Shaping a minibinder for a Peribacillus HEPN domain protein

The target is the pEK499-p136 HEPN domain-containing protein from Peribacillus, possibly a single domain of it. Its site is mostly helical, a stretch of hydrophobic side chains mixed with polar and charged ones.

Target sequence: MKKEMDAEFIERLSKIATEVEARVEKFNKDIDDQNIMYVLVKAHLYIEYELELILLEYVEKPEYLKIPKMTFAQKENLVFALGIVPDAEKKSLNNFNKIRNKLAHNLDYKFNEEILEKNIIGQFSSKTRTDYEKNLGFYCGKYGDGLDGKLRCAISIIWSNLLEIRIIPSDIRSELEI

Starting binder, 74 residues with two helices joined by a loop: MSSSAIEKLEEKAEEMPELLQQFIEVLRRYITSSGSGDDTREELKELLDEIIDELKELVDEIEDLEDKIEEEEQ

Modelled complex:
Amino acid sequence: MKKEMDAEFIERLSKIATEVEARVEKFNKDIDDQNIMYVLVKAHLYIEYELELILLEYVEKPEYLKIPKMTFAQKENLVFALGIVPDAEKKSLNNFNKIRNKLAHNLDYKFNEEILEKNIIGQFSSKTRTDYEKNLGFYCGKYGDGLDGKLRCAISIIWSNLLEIRIIPSDIRSELEI
Amino acid sequence: MSSSAIEKLEEKAEEMPELLQQFIEVLRRYITSSGSGDDTREELKELLDEIIDELKELVDEIEDLEDKIEEEEQ
Repeated sequence: MKKEMDAEFIERLSKIATEVEARVEKFNKDIDDQNIMYVLVKAHLYIEYELELILLEYVEKPEYLKIPKMTFAQKENLVFALGIVPDAEKKSLNNFNKIRNKLAHNLDYKFNEEILEKNIIGQFSSKTRTDYEKNLGFYCGKYGDGLDGKLRCAISIIWSNLLEIRIIPSDIRSELEI
Repeated sequence: MSSSAIEKLEEKAEEMPELLQQFIEVLRRYITSSGSGDDTREELKELLDEIIDELKELVDEIEDLEDKIEEEEQ
């Protein structure tokens, strides 16, 4: 009999669905009504938070990592070194972090559609590019065809990839072999 | 031990992993907002709730069948 799929297990799935709904609604709200620089900074925070939660889930003794002291780049490198996130997702994520860092440290750096296309969208894996293209029409319809629509779509797909990995705990993932 | 109860238990146990896979698939679609096509986030949320209800029902049915089988073995 499948004791591990009892009422308590179903309650865990219900809590996962509730958490997903809350996080997706909040993320979409934060990218909806603000200027592009606010959107980029908030997306960076949301993405970094998912990296932290992935480390908390997958590392056996995460207290030894001192996660609050780790940089985005250190968290990123560790999730890839542990094999938790597919290698094909690394370049677009890494370049997103580099762009945010340049904006934070260089008064003359100008982020534009060409930079987004070349360094982030152009570096998507095949799967991520497919998801981006499927959703691009929605974001461009709402925010315009240029940087505003494309950036919001791109950061949404990057964030969604990490949320998918984090939200299904490793013990549930092992039982499903997904 | 009733052959019918054991057969029903086996049938219901086979439904569990299928429903769980459907839950995960719908959850992934909700996360990616692929609802720019035929499915909206509201429709996907309703489907998640329906799958949870089906899973709860299935757990109850399995537990009832297990209890019935155990009683027959006494």

Every structure and binding outcome here comes from computation rather than experiment. Each trial makes several replacements together in the parent sequence, the best design so far, so explanations for individual replacements are inferences.

What happens when the binder takes L27G, S34T and E66K? Predicted binding is much weaker. Binder Leu27 rests against target Val20, whereas glycine only grazes target Ile167 and probably destabilizes the first helix. In the loop, Thr34 trades a backbone hydrogen bond to target Asn135 for a bond to Tyr139 and contact with Asn28. Binder Lys66 scarcely reaches target Glu4.

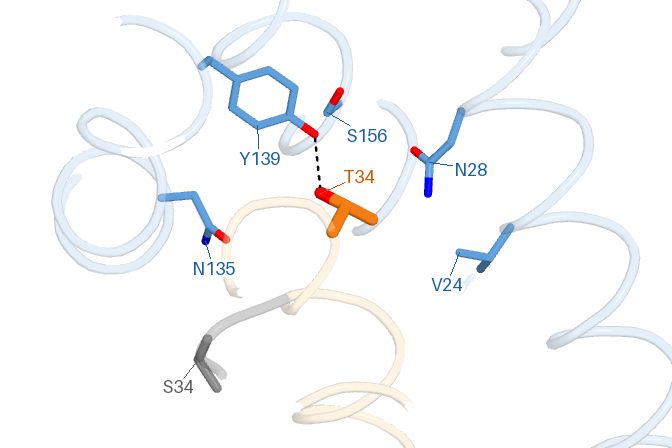
S34T near target Asn28, Asn135 and Tyr139, with the old side chain gray, the new one orange and target residues blue. Throughout, dashed lines are the polar contacts of just the one model drawn; the text goes by what most predictions agree on, which may be fewer bonds.

How do K45R, L55V and V59K fare in the second helix? The predicted effect is strongly negative. Binder Arg45 keeps the salt bridge to target Glu21, and Val55 still meets target Ile10. However, Lys59 loses valine's contacts with target Asp6 and Ile10, and the binder shifts, perhaps because this end has less hydrophobic support.

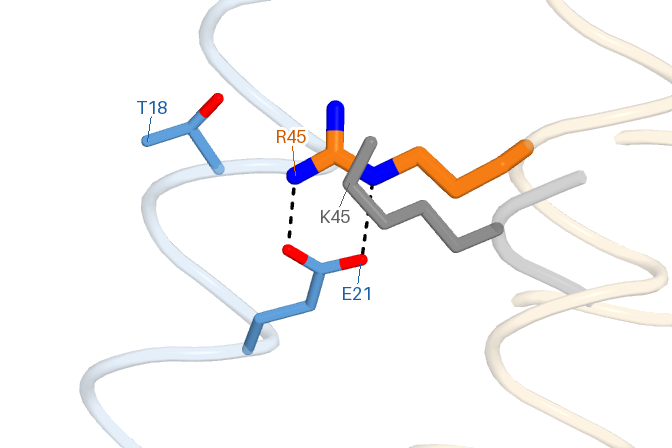
K45R beside target Thr18 and Glu21.

What follows from L20W, R28S and Y30M? The combination is computed to be unfavorable. Binder Trp20 reaches target Ile172 but leaves Met5, while Met30 lacks tyrosine's contact with target Val24. The salt bridge to target Glu21 also disappears. These losses may outweigh the new hydrogen bond from Ser28 to target Glu164.

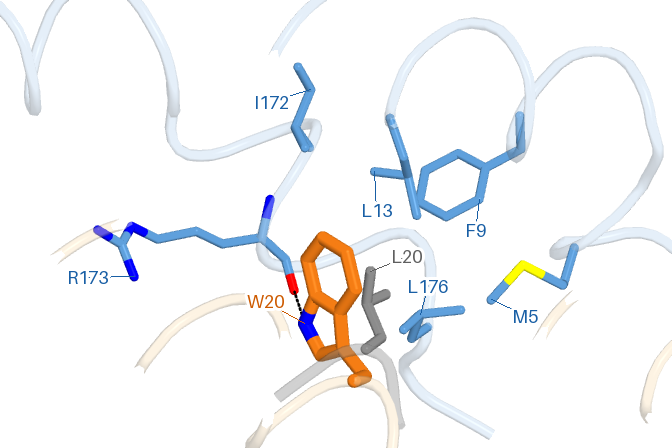
L20W among target Met5, Phe9, Leu13, Ile172 and Leu176.

What do P17Y, R28I and G37N do? Predicted binding is stronger, and all three enter the parent sequence. Where proline had no lasting contact, binder Tyr17 lies against target Glu175 and Leu176 and hydrogen bonds to the Glu175 backbone. Binder Ile28 keeps contact with target Glu164, adds Ile168 and removes a positive charge near Arg173, plausibly easing repulsion. Binder Asn37 only brushes target Phe138.

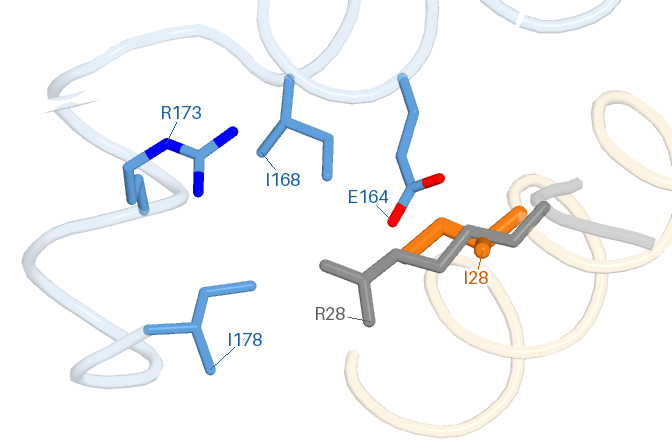
R28I with target Glu164, Ile168 and Arg173.

How does this parent sequence respond to T32Y, L55M and E66K? The predicted effect is positive, and these replacements are carried forward too. Binder Thr32 hardly reached the target, but the longer tyrosine lies against target Ser160 and Glu164 and hydrogen bonds to Asn161 and Glu164. Binder Met55 adds target Leu13 to its Ile10 contact, and Lys66 forms a salt bridge with target Glu4. E66K also appeared in the unfavorable first trial, so it guarantees nothing by itself.

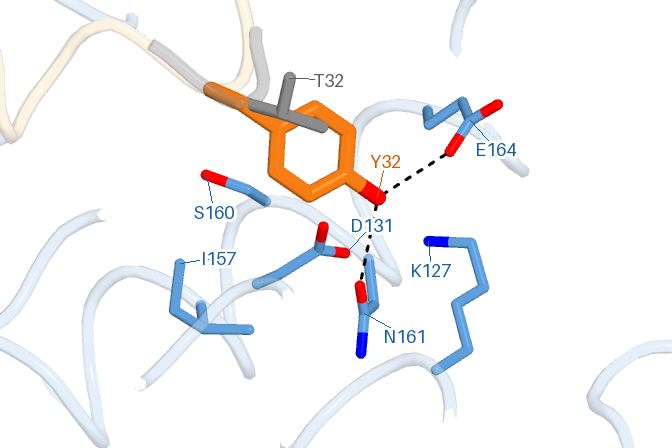
T32Y with target Ser160, Asn161 and Glu164.

What comes of M16N, G35A and S36G? Predicted binding is weaker. Binder Ala35 touches target Asn135, Phe138 and Tyr139, but the loop loses its hydrogen bonds to target Tyr139 and Asn28, possibly because they need a backbone shape that glycine allows. Binder Asn16 still meets target Met5, though with a polar group, and position 36 stays marginal.

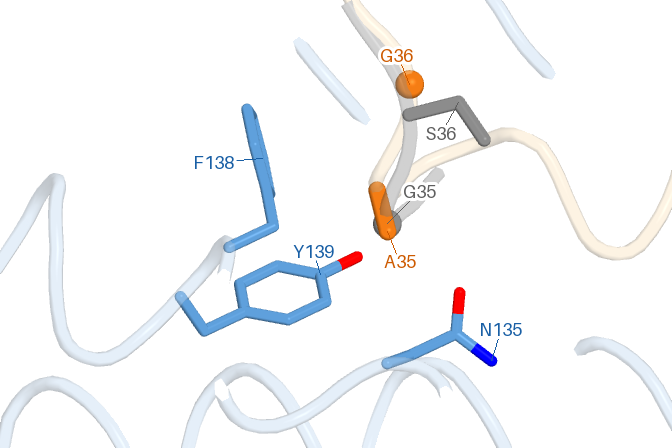
G35A and S36G near target Asn135, Phe138 and Tyr139.

Where do M16I, L27I and I31Q lead? They are computed to be highly unfavorable, and the binder cannot be placed reliably. In the parent sequence, Ile31 sits against target Ser160, Leu163 and Glu164, while Leu27 covers target Val20 and Met16 meets target Met5. Polar glutamine may suit the spot beside Leu163 poorly, but there are no trustworthy new contacts to check.

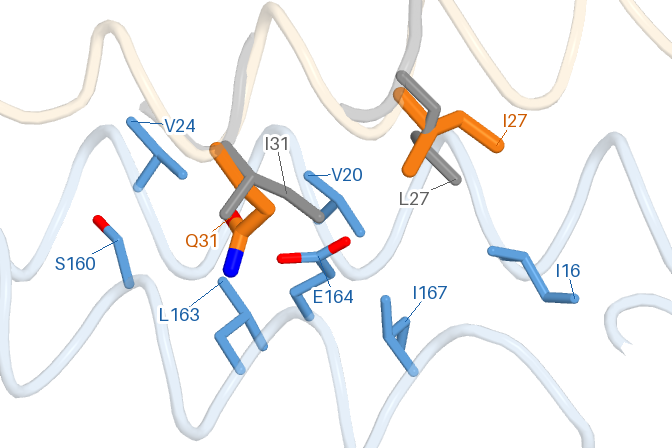
I31Q and L27I laid onto the parent's pose, near target Val20, Ser160 and Leu163.

What is the effect of A13Q, L20F and I24M? Predicted binding is about the same, so the parent sequence stays. Binder Phe20 adds target Ile172 and Glu175 to leucine's contacts, Met24 keeps isoleucine's partners, and Gln13 stays off the interface. Binder Tyr17 loses its packing against target Glu175 and Leu176, which may cancel any gain.

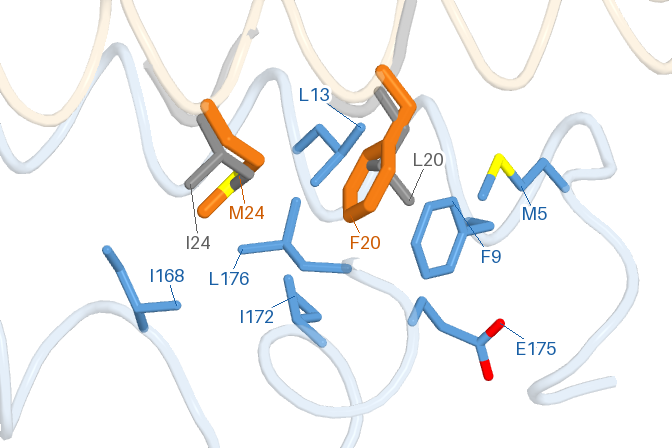
L20F and I24M among target Phe9, Ile168, Ile172 and Leu176.

What if L20F and I24M come with S34G instead? The predicted effect is again neutral, and nothing is kept. Binder positions 20 and 24 behave as before. Gly34 loses serine's hydrogen bond to target Asn28 but retains the backbone bond to Tyr139, suggesting that the side-chain bond is dispensable here.

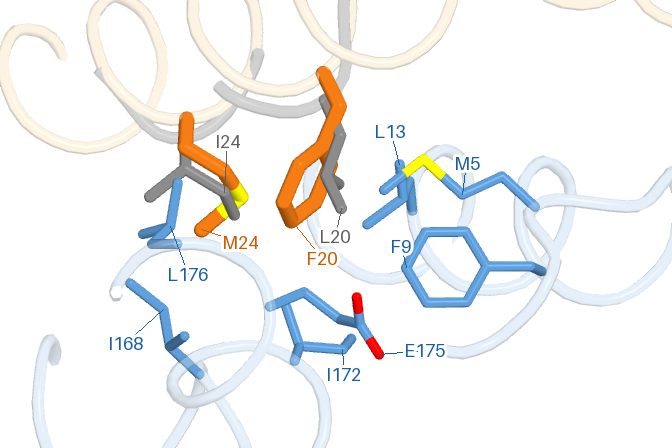
L20F and I24M with target Met5, Leu13, Ile172 and Glu175.

How do Y32L, S34K and I52R turn out? The predicted effect is large and negative. Binder Leu32 cannot make tyrosine's hydrogen bonds to target Asn161 and Glu164. Binder Arg52 keeps target Ser14 but abandons Ile10 and Leu13, hydrophobic partners that probably suit isoleucine better. Binder Lys34 bonds to target Ser160 in place of Asn28 and Tyr139.

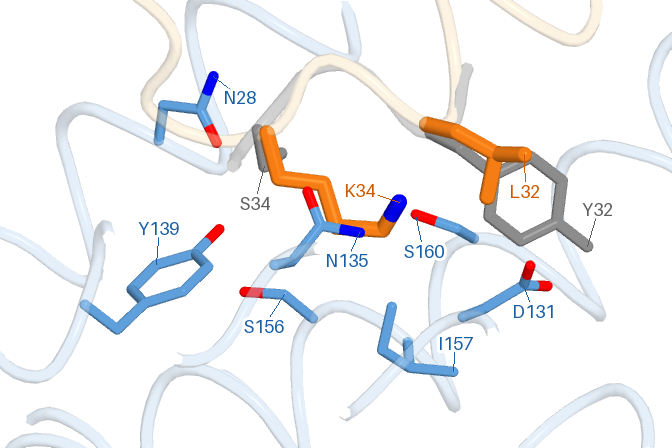
S34K and Y32L near target Asn28, Tyr139 and Ser160.

What happens with Y17F, Q21S and F23R? Predicted binding is far weaker, with no dependable bound arrangement. Binder Phe23 had covered target Leu13 and Ala17, where a charged arginine is probably costly to bury. Phe17 also lacks the hydroxyl that can bond to the backbone of target Glu175, while Gln21 had only skimmed target Leu176.

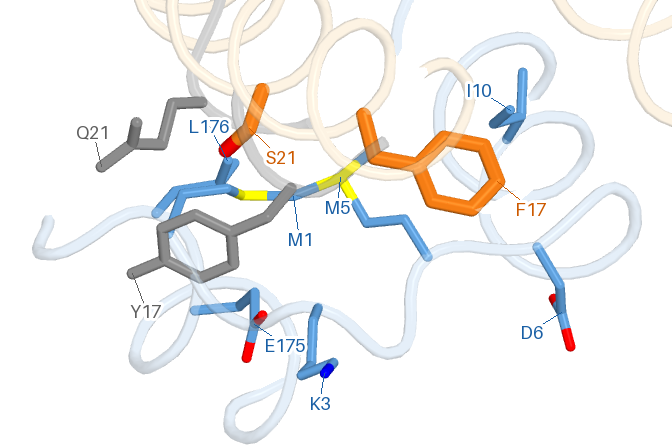
Y17F and Q21S with target Met5, Glu175 and Leu176.

How does the design fare with R41H, L48Q and M55S? This set is computed to be very unfavorable. Two previously marginal binder positions gain hydrogen bonds, His41 to target Glu21 and Gln48 to target Ser14 and Thr18. However, Ser55 loses target Leu13, and binder Ile24 loses target Ile172 and Leu176. New hydrogen bonds must compete with water and may not repay lost hydrophobic packing.

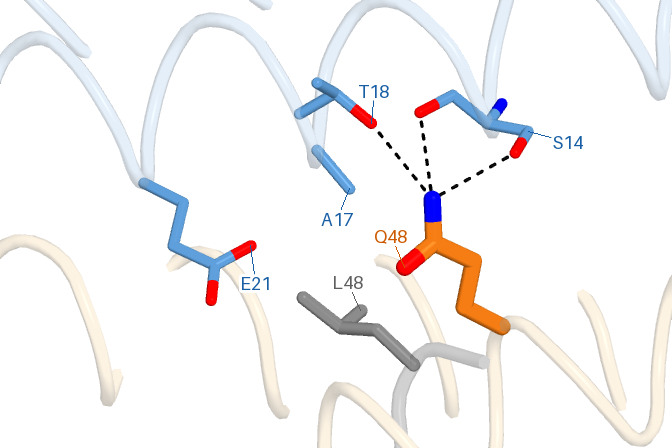
L48Q beside target Ser14, Ala17, Thr18 and Glu21.

What do F23V, S36A and R41Y bring? Predicted binding is much weaker. Binder Val23 hardly reaches target Leu13 and no longer covers Ala17, suggesting that this position needs size as well as hydrophobicity. Binder Tyr41 gains a hydrogen bond to target Asn28 as Ser34 loses its own, and Ala36 remains peripheral.

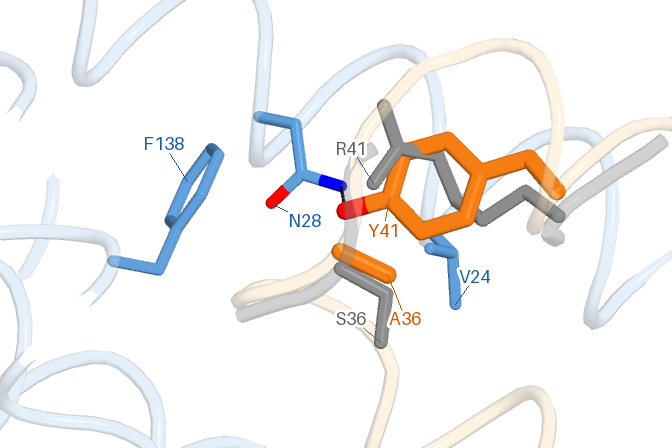
R41Y and S36A near target Val24, Asn28 and Phe138.

What results from I24L, R41E and K45P? The predicted effect is negative. Binder Leu24 keeps target Ile168, Ile172 and Leu176, Pro45 still touches target Glu21, and Glu41 gives up only faint contacts. These contacts explain little, though proline may distort the second helix because it cannot donate a backbone hydrogen bond.

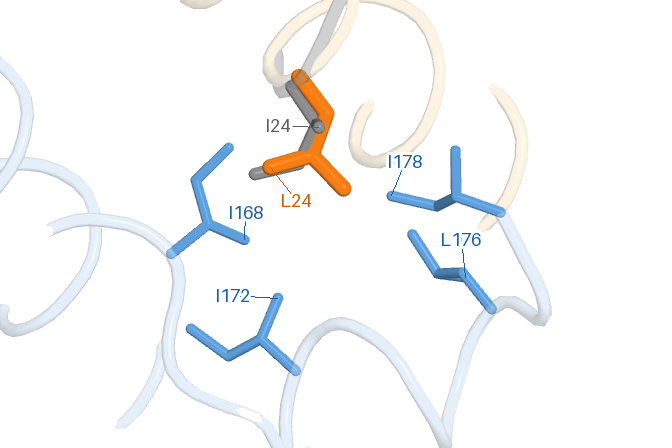
I24L among target Ile168, Ile172 and Leu176.

How do L20A, K45L and K56R compare with the parent sequence? They are computed to be roughly neutral and are not kept. Binder Ala20 holds target Phe9 and Leu176 but loses Met5 and Leu13, while Leu45 still meets target Glu21. Binder Arg56 exchanges contact with target Ile10 for a salt bridge to Glu11, which may compensate.

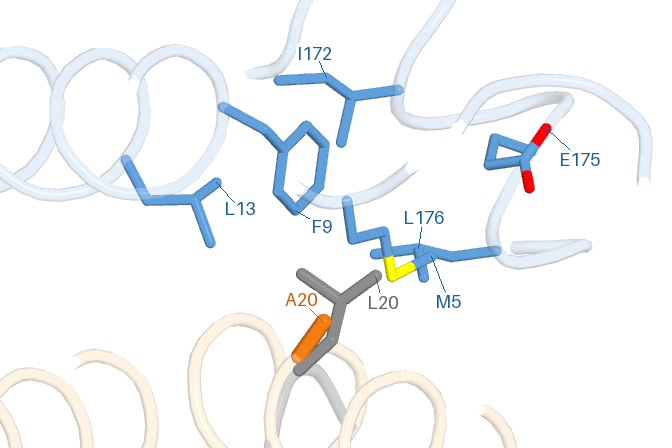
L20A among target Met5, Phe9, Leu13 and Leu176.

The best design overall carries P17Y, R28I, T32Y, G37N, L55M and E66K. Its interface is confidently modelled, and its predicted binding is stronger than that of the starting binder.

Final sequence: MSSSAIEKLEEKAEEMYELLQQFIEVLIRYIYSSGSNDDTREELKELLDEIIDEMKELVDEIEDLKDKIEEEEQ

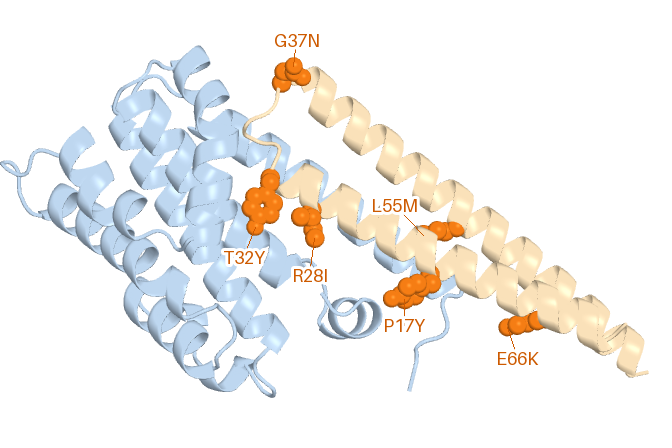
The final complex, with the target pale blue, the binder pale orange and side chains that differ from the start as orange spheres.

The predictions favor a hydrophobic face on the binder's first helix: a large ring at 23 over target Leu13 and Ala17, and aliphatic side chains at 24, 27, 28 and 31 against target Val20, Leu163, Ile168, Ile172 and Leu176. Binder tyrosines at 17 and 32 combine packing with hydrogen bonds, while position 20 appears to tolerate nonpolar residues from alanine to phenylalanine. On the second helix, the favored design has nonpolar Ile52 and Met55 over target Ile10 and Leu13, and Lys66 opposite target Glu4.

The predictions disfavor combinations that shrink binder positions 23, 27, 32 or 55, put polar or charged groups at 23, 31 or 52, introduce glycine or proline within a helix, or break the loop's backbone bonds to target Tyr139.